Biochemist: Our target is a DUF6985 domain-containing protein from Xanthomonas: MNTTAQLLASLRPDEDGALWSDAVPVPWMRGTCCFILEDCDAGDIPADAASAIATFLQLDAAVFAAAAPHVFAYYKHTQALCAKYGWPSPDIASPAAIWEHVQFGSEAYLRRYRDGRLRISLECNCDWEAEHGLHLVFADDGRICKVGPFDGQLSHAAAHADPSLETVIYPT

The starting minibinder is: MKAIEKFKKLAELVEEEFEKNGGNSKENRRLYRRMQNIINEFPKDSPEYKELEKMLEELEKKYFPKYFALYKER

Modelled complex:
Amino acid sequence: MNTTAQLLASLRPDEDGALWSDAVPVPWMRGTCCFILEDCDAGDIPADAASAIATFLQLDAAVFAAAAPHVFAYYKHTQALCAKYGWPSPDIASPAAIWEHVQFGSEAYLRRYRDGRLRISLECNCDWEAEHGLHLVFADDGRICKVGPFDGQLSHAAAHADPSLETVIYPT
Amino acid sequence: MKAIEKFKKLAELVEEEFEKNGGNSKENRRLYRRMQNIINEFPKDSPEYKELEKMLEELEKKYFPKYFALYKER
Repeated sequence: MNTTAQLLASLRPDEDGALWSDAVPVPWMRGTCCFILEDCDAGDIPADAASAIATFLQLDAAVFAAAAPHVFAYYKHTQALCAKYGWPSPDIASPAAIWEHVQFGSEAYLRRYRDGRLRISLECNCDWEAEHGLHLVFADDGRICKVGPFDGQLSHAAAHADPSLETVIYPT
Repeated sequence: MKAIEKFKKLAELVEEEFEKNGGNSKENRRLYRRMQNIINEFPKDSPEYKELEKMLEELEKKYFPKYFALYKER
């Protein structure tokens, strides 16, 4: 199956000009995604977009192992705040159990980070934070580079205007 | 100012979506991302950025208190 070529051929603009693909299987999350390319022309899809998508589709279960400690840290930070303010919070026993409390999104946004490289932004739901959920950002080589509530940013450095957070996946 | 006016309209839509469907909806995340894109068009030390960030903080305090506590009260 030449999934990336078929996916790129399926791109169609929405009313704002963003290009949307058909939904394709994403094996590592056992679900489907469509891909959304902003600021691209349909007749001029850059090669690095195709490469980033292909890498993302080829990820495996190691993604969970790499991301789980950071997602769990986000949960624990939220849990501590819930306790402080008297809000209810789920009880999640370990990093390995965190994925039972995540509902992966089905829309993967390709956006350019300020270094000129593409990142893939995936907006998920989670049981411990219903207001902004779980935001997963992937570098173009498939590495997880940001975990946290959705805030519209591709890094914590950008989100907090703090360059010391450039390599931080979730600030603890 | 066209960018600030657009941001204000998006804030109204977030409020409407929140009242219709609650907080963490797919539409609210789309609206919030668009609001952040507008803020990011301005330098972070600019008066425009500070004005938009203040407006966003007021919205977050009202409708997204858990998120506000997580990132604004650390």

Structural biologist: Every structure and binding outcome here is predicted rather than measured.

Biochemist: If we make R33L, N40S, P65R and L70N in the binder, do we lose affinity?

Structural biologist: Yes, predicted affinity falls sharply. Binder R33 forms salt bridges with target E38 and E123, N40 hydrogen-bonds to target Q153, P65 rests on target W87, and L70 lies against target Y74, H77, L81 and P149. The variant cannot be placed reliably. Losing charge pairing and nonpolar contact could both matter, but no substitution can be singled out.

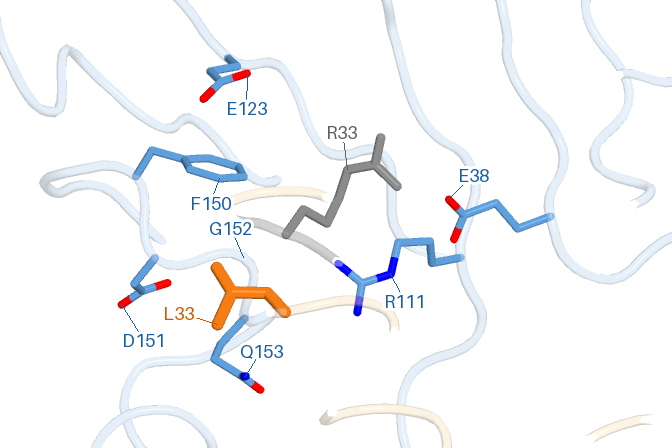
R33L near target E38, R111, E123 and F150, with the old side chain gray, the new one orange and target residues blue. Here and below, any dashes link polar atoms that lie close in one sampled model; the text counts only contacts that most of the models share.

Biochemist: Assuming the R33N, Q36R variant were built, would it beat the parent sequence, our best so far, at binding?

Structural biologist: Probably not; they are predicted to be about even, so the parent stays. Binder N33 still touches target F150 but gives up the salt bridges. R36 finds no lasting partner, whereas Q36 hydrogen-bonds to the backbone of target D151. The contacts don't explain why these losses cost so little.

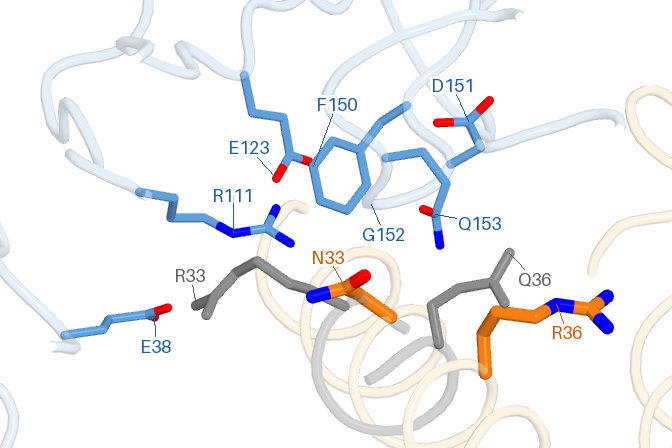
R33N and Q36R near target E38, E123, F150 and D151.

Biochemist: Is this binder improved by N24L?

Structural biologist: It appears not; predicted binding hardly changes. From a binder loop, N24 hydrogen-bonds to the backbone of target A130 and touches target E131 and H132. Leucine keeps only the E131 contact, suggesting that the hydrogen bond is dispensable. We stay with asparagine.

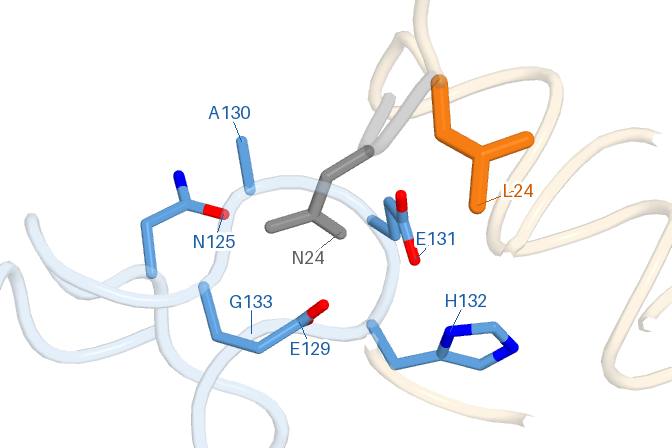
N24L beside target A130, E131 and H132.

Biochemist: What is the net effect on binding when the parent sequence takes G23I?

Structural biologist: Essentially none is predicted, so glycine stays. Isoleucine lets this loop position reach target A130 and E131, but neighbouring binder N24 loses its hydrogen bond and its contact with E131. The gains and losses may cancel.

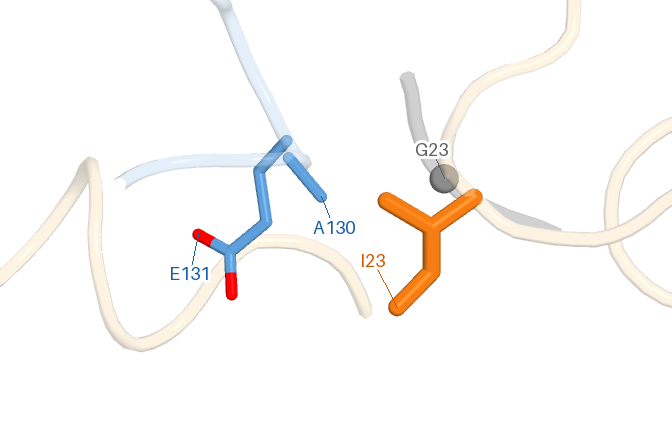
G23I beside target A130 and E131.

Biochemist: Does K66L sacrifice binding strength?

Structural biologist: No, predicted strength improves. In the binder's fourth helix, K66 lies among target T78, C82, W87 and E129. Leucine occupies much the same site, touching target L81 in place of T78 and keeping the backbone hydrogen bond to target E131. This largely nonpolar patch probably suits a branched hydrocarbon better than a charged side chain. K66L enters the parent sequence.

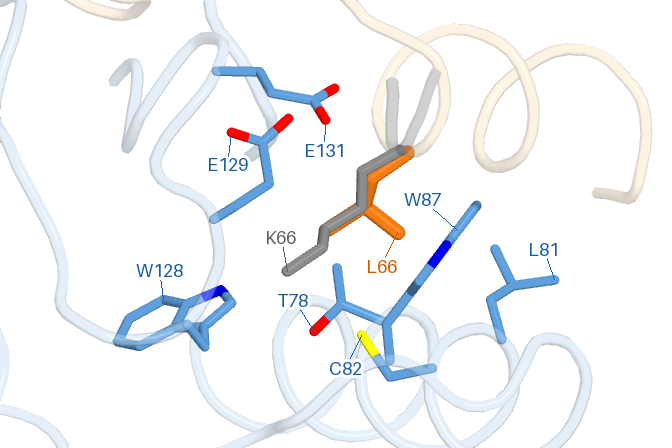
K66L among target T78, L81, C82, W87 and E129.

Biochemist: If we make G23D and L66A, do we lose affinity?

Structural biologist: Yes, modelled affinity drops steeply, and we keep neither. Binder G23 only grazes target A130, while L66 fills the patch around target L81 and W87. No dependable bound structure emerges for the variant. Alanine may be too small, and aspartate may be unwelcome near the target's acidic loop, but this round cannot separate the two.

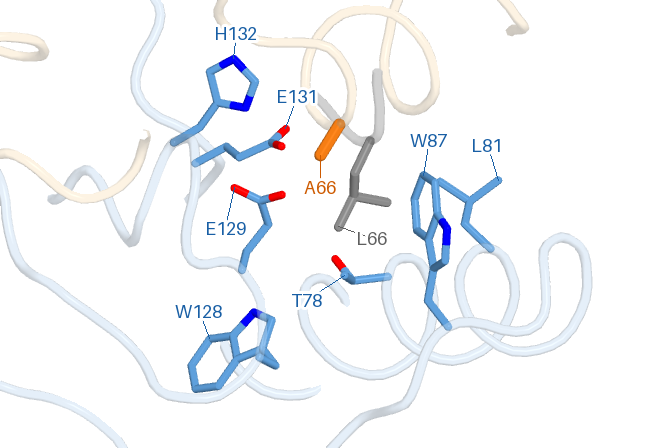
L66A near target T78, L81, W87 and E129.

Biochemist: Would a Y32L, Q36Y variant, if built, beat the parent sequence?

Structural biologist: Most likely, yes, and by a wide predicted margin. Both sit in the binder's second helix. Leucine at 32 retains contact with target H132 but leaves target F150. Tyrosine at 36 trades glutamine's hydrogen bond to the target D151 backbone for one to H132, and lies across target F150, D151 and G152. The smaller residue at 32 may make room for that ring, though neither substitution is tested alone. Both carry forward.

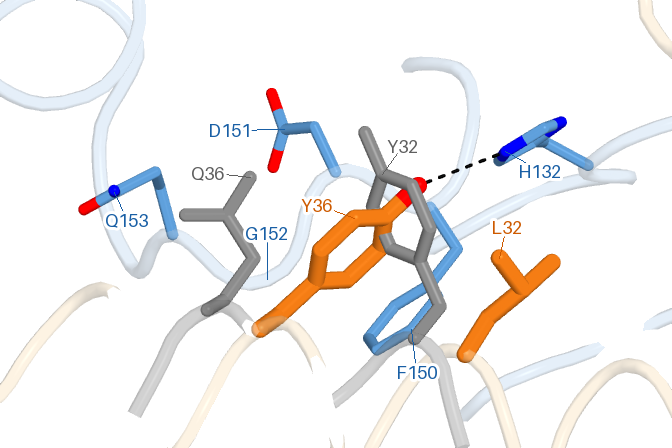
Q36Y and Y32L near target H132, F150, D151 and G152.

Biochemist: Is the binder improved by N24W?

Structural biologist: It appears not; predicted binding worsens, so the parent stands. Binder N24 now touches only target A130. Tryptophan adds contact with target E131 and a hydrogen bond to its backbone, so the contacts don't account for the decline. Perhaps the loop accommodates such a large ring poorly.

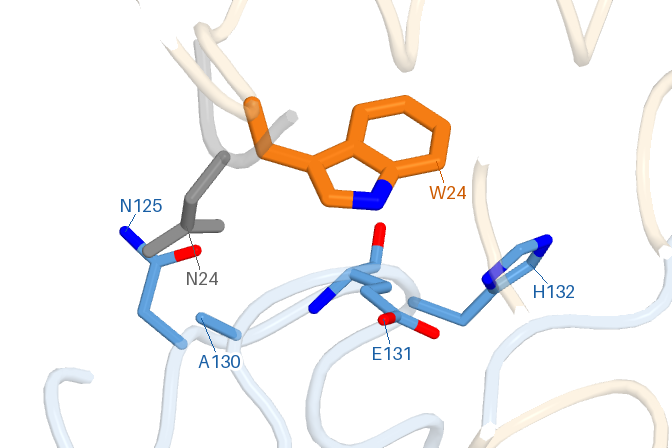
N24W beside target N125, A130 and E131.

Biochemist: What is the net effect of altering the parent sequence with F64S and R74Q?

Structural biologist: Little or none is expected, and neither is adopted. Binder F64 touches target E131 and H132, while serine keeps only E131. At the binder's end, glutamine preserves R74's hydrogen bond to target H160 but loses the one to target Y170. New contacts elsewhere, including a hydrogen bond from binder E60 to target H132, may compensate.

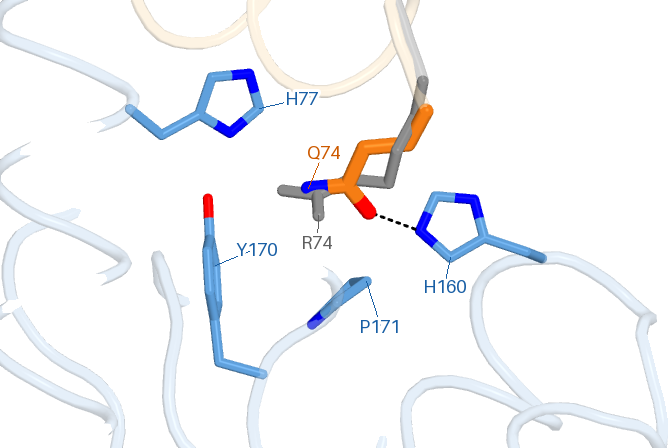
R74Q near target H77, H160, Y170 and P171.

Biochemist: Do L66A and A69S sacrifice binding strength?

Structural biologist: Yes, a great deal of predicted strength, so both are dropped. Binder L66 nestles against target L81, C82 and W87, while A69 just brushes target L81 and Y85. The variant's position on the target is uncertain. Both rounds containing L66A fare badly, which points to a need for bulk at 66, although each includes another substitution.

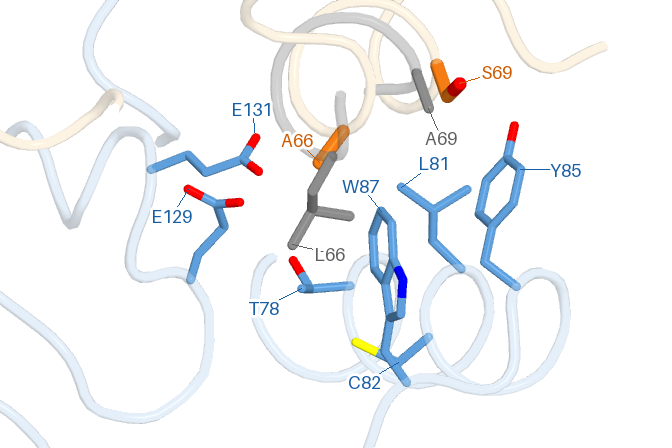
L66A and A69S near target L81, C82, Y85 and W87.

Biochemist: If we make R33N by itself, do we lose affinity?

Structural biologist: Yes, computed affinity falls a long way, and arginine stays. Binder R33 pairs with target E123 and hydrogen-bonds to target Y109, whereas short, neutral asparagine retains only the contact with target F150. Yet R33N is tolerated alongside Q36R in the starting design. Arginine's value therefore seems to depend on its surroundings; perhaps R36 makes up the positive charge in that variant.

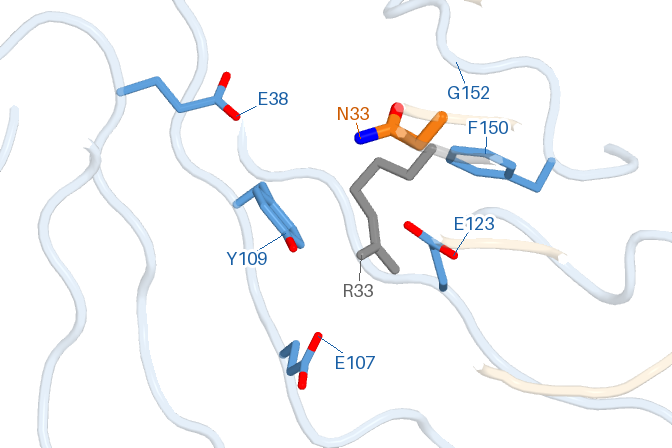
R33N near target E38, Y109, E123 and F150.

Biochemist: Assuming a variant with R29K, P65Q, Y67D and L70M were built, would it outdo the parent sequence?

Structural biologist: Probably not; it is predicted to fall far short, leaving the parent unchanged. Binder R29 hydrogen-bonds to target N125, P65 meets target W87, Y67 covers target H132, P149 and D151, and L70 leans on the target helix bearing L81. There is no trustworthy model of the new contacts. Replacing a ring with a negative charge beside target D151 is one plausible cause.

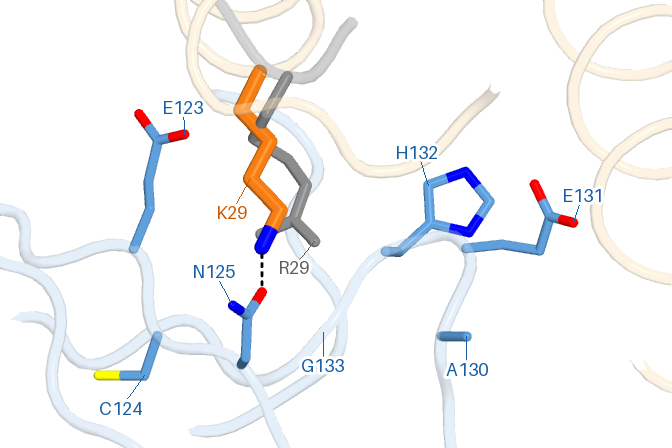
R29K near target E123, N125 and H132.

Biochemist: Is the binder improved by N24F, R29K, Y67F and Y71K?

Structural biologist: It appears so; predicted binding strengthens, and all four join the parent sequence. Binder F24 touches target E131 in place of A130, and K29 shifts from target N125 and H132 to E123 and F150. Binder F67 keeps the contacts with target H132, P149 and D151, suggesting that the ring matters more than the hydroxyl. Binder K71 merely skims target H160, giving up tyrosine's hydrogen bond to D151. The gain belongs to the set as a whole.

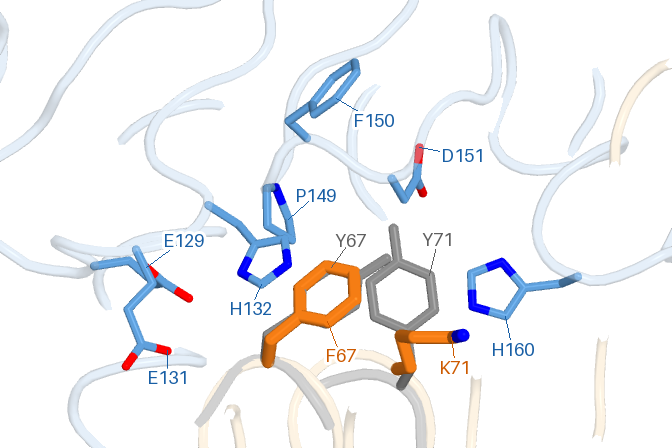
Y67F and Y71K near target H132, P149, D151 and H160.

Biochemist: What is the net effect on binding of E60Q?

Structural biologist: A predicted net loss, so glutamate remains. In the binder's third helix, neither residue holds a lasting contact with the target. Elsewhere, binder K29 leaves target E123 and binder A69 leaves target L81, while other contacts form. The effect may be indirect, and the contacts offer no clear reason.

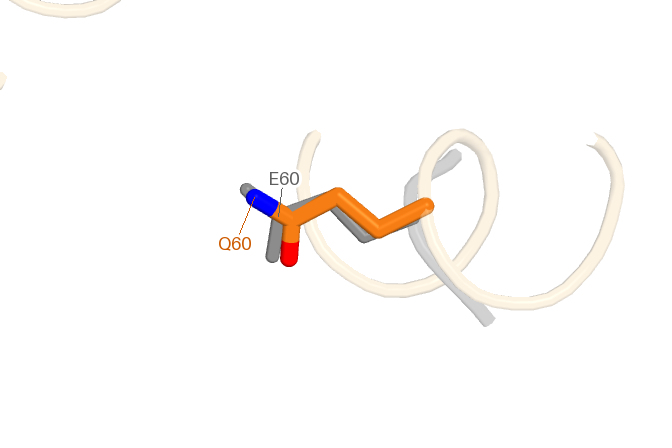
E60Q, with no target residue close enough to be drawn.

Biochemist: Does pairing K26E with E60Q sacrifice binding strength?

Structural biologist: Yes, modelled strength declines, and the pair is set aside. Binder K26 has no stable partner in the parent, and glutamate there only grazes target N125. Position 60 still doesn't engage the target. Both substitutions could contribute, but E60Q does worse even alone, so we cannot blame K26E.

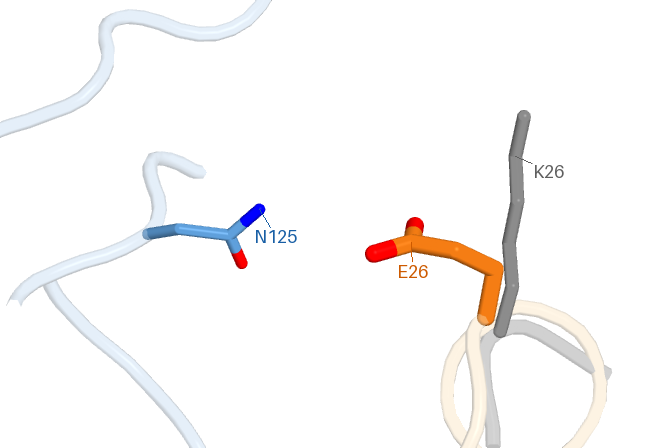
K26E beside target N125.

Biochemist: If we make F64M, do we lose affinity?

Structural biologist: Yes, predicted affinity falls heavily. Methionine keeps this binder loop position against target H132 and adds target E131, while binder N37 loses its hydrogen bond to target E38 and binder F67 loses contact with target D151. Serine is tolerated here alongside R74Q in an earlier parent, so a ring is not always required. The contacts don't explain a drop this large, and phenylalanine stays.

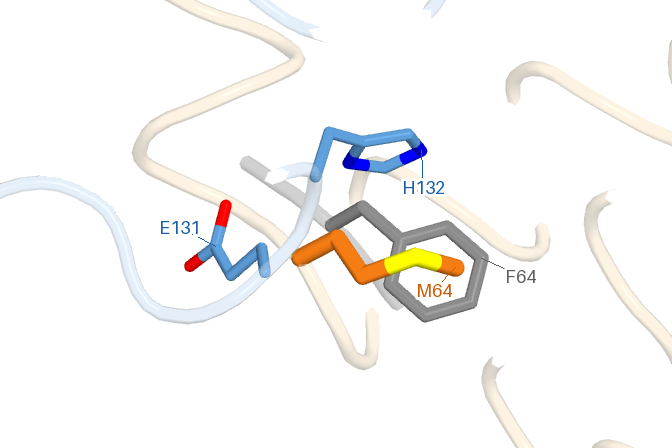
F64M beside target E131 and H132.

Biochemist: Which design comes out best overall?

Structural biologist: The one carrying N24F, R29K, Y32L, Q36Y, K66L, Y67F and Y71K. It has a confidently modelled interface and is predicted to bind far better than the start: MKAIEKFKKLAELVEEEFEKNGGFSKENKRLLRRMYNIINEFPKDSPEYKELEKMLEELEKKYFPLFFALKKER

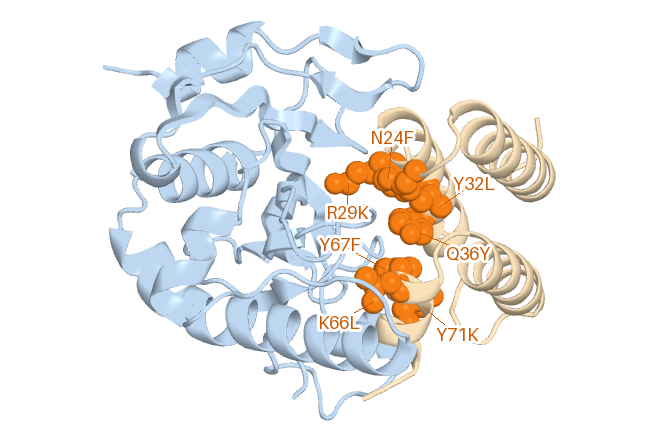
The whole final complex, with the target pale blue, the binder pale orange and side chains that differ from the start as orange spheres.

Biochemist: So what does this target want from a binder?

Structural biologist: The predictions favor a nonpolar face on the binder's fourth helix. Leucine at 66, against target C82 and W87, has the most direct support. Around it, binder P65 meets target W87, an aromatic ring at 67 covers target H132 and P149, and leucine at 70 lies along target Y74 to L81.

On the second helix, they favor leucine at 32 together with tyrosine at 36, which spans target F150 to G152, and a long, positive arginine at 33 reaching target E123. Polar binder residues complete that face: R34 pairs with target D16, N37 with target E38, and N40 with target Q153. In the final setting, they also favor keeping binder E60 and F64.

They disfavor tryptophan at 24, methionine at 64, asparagine alone at 33, and combinations that shrink 66 or put small polar residues at 67 or 70. Extra contacts by themselves do not ensure better predicted binding, and a position that tolerates change in one parent sequence may not in another.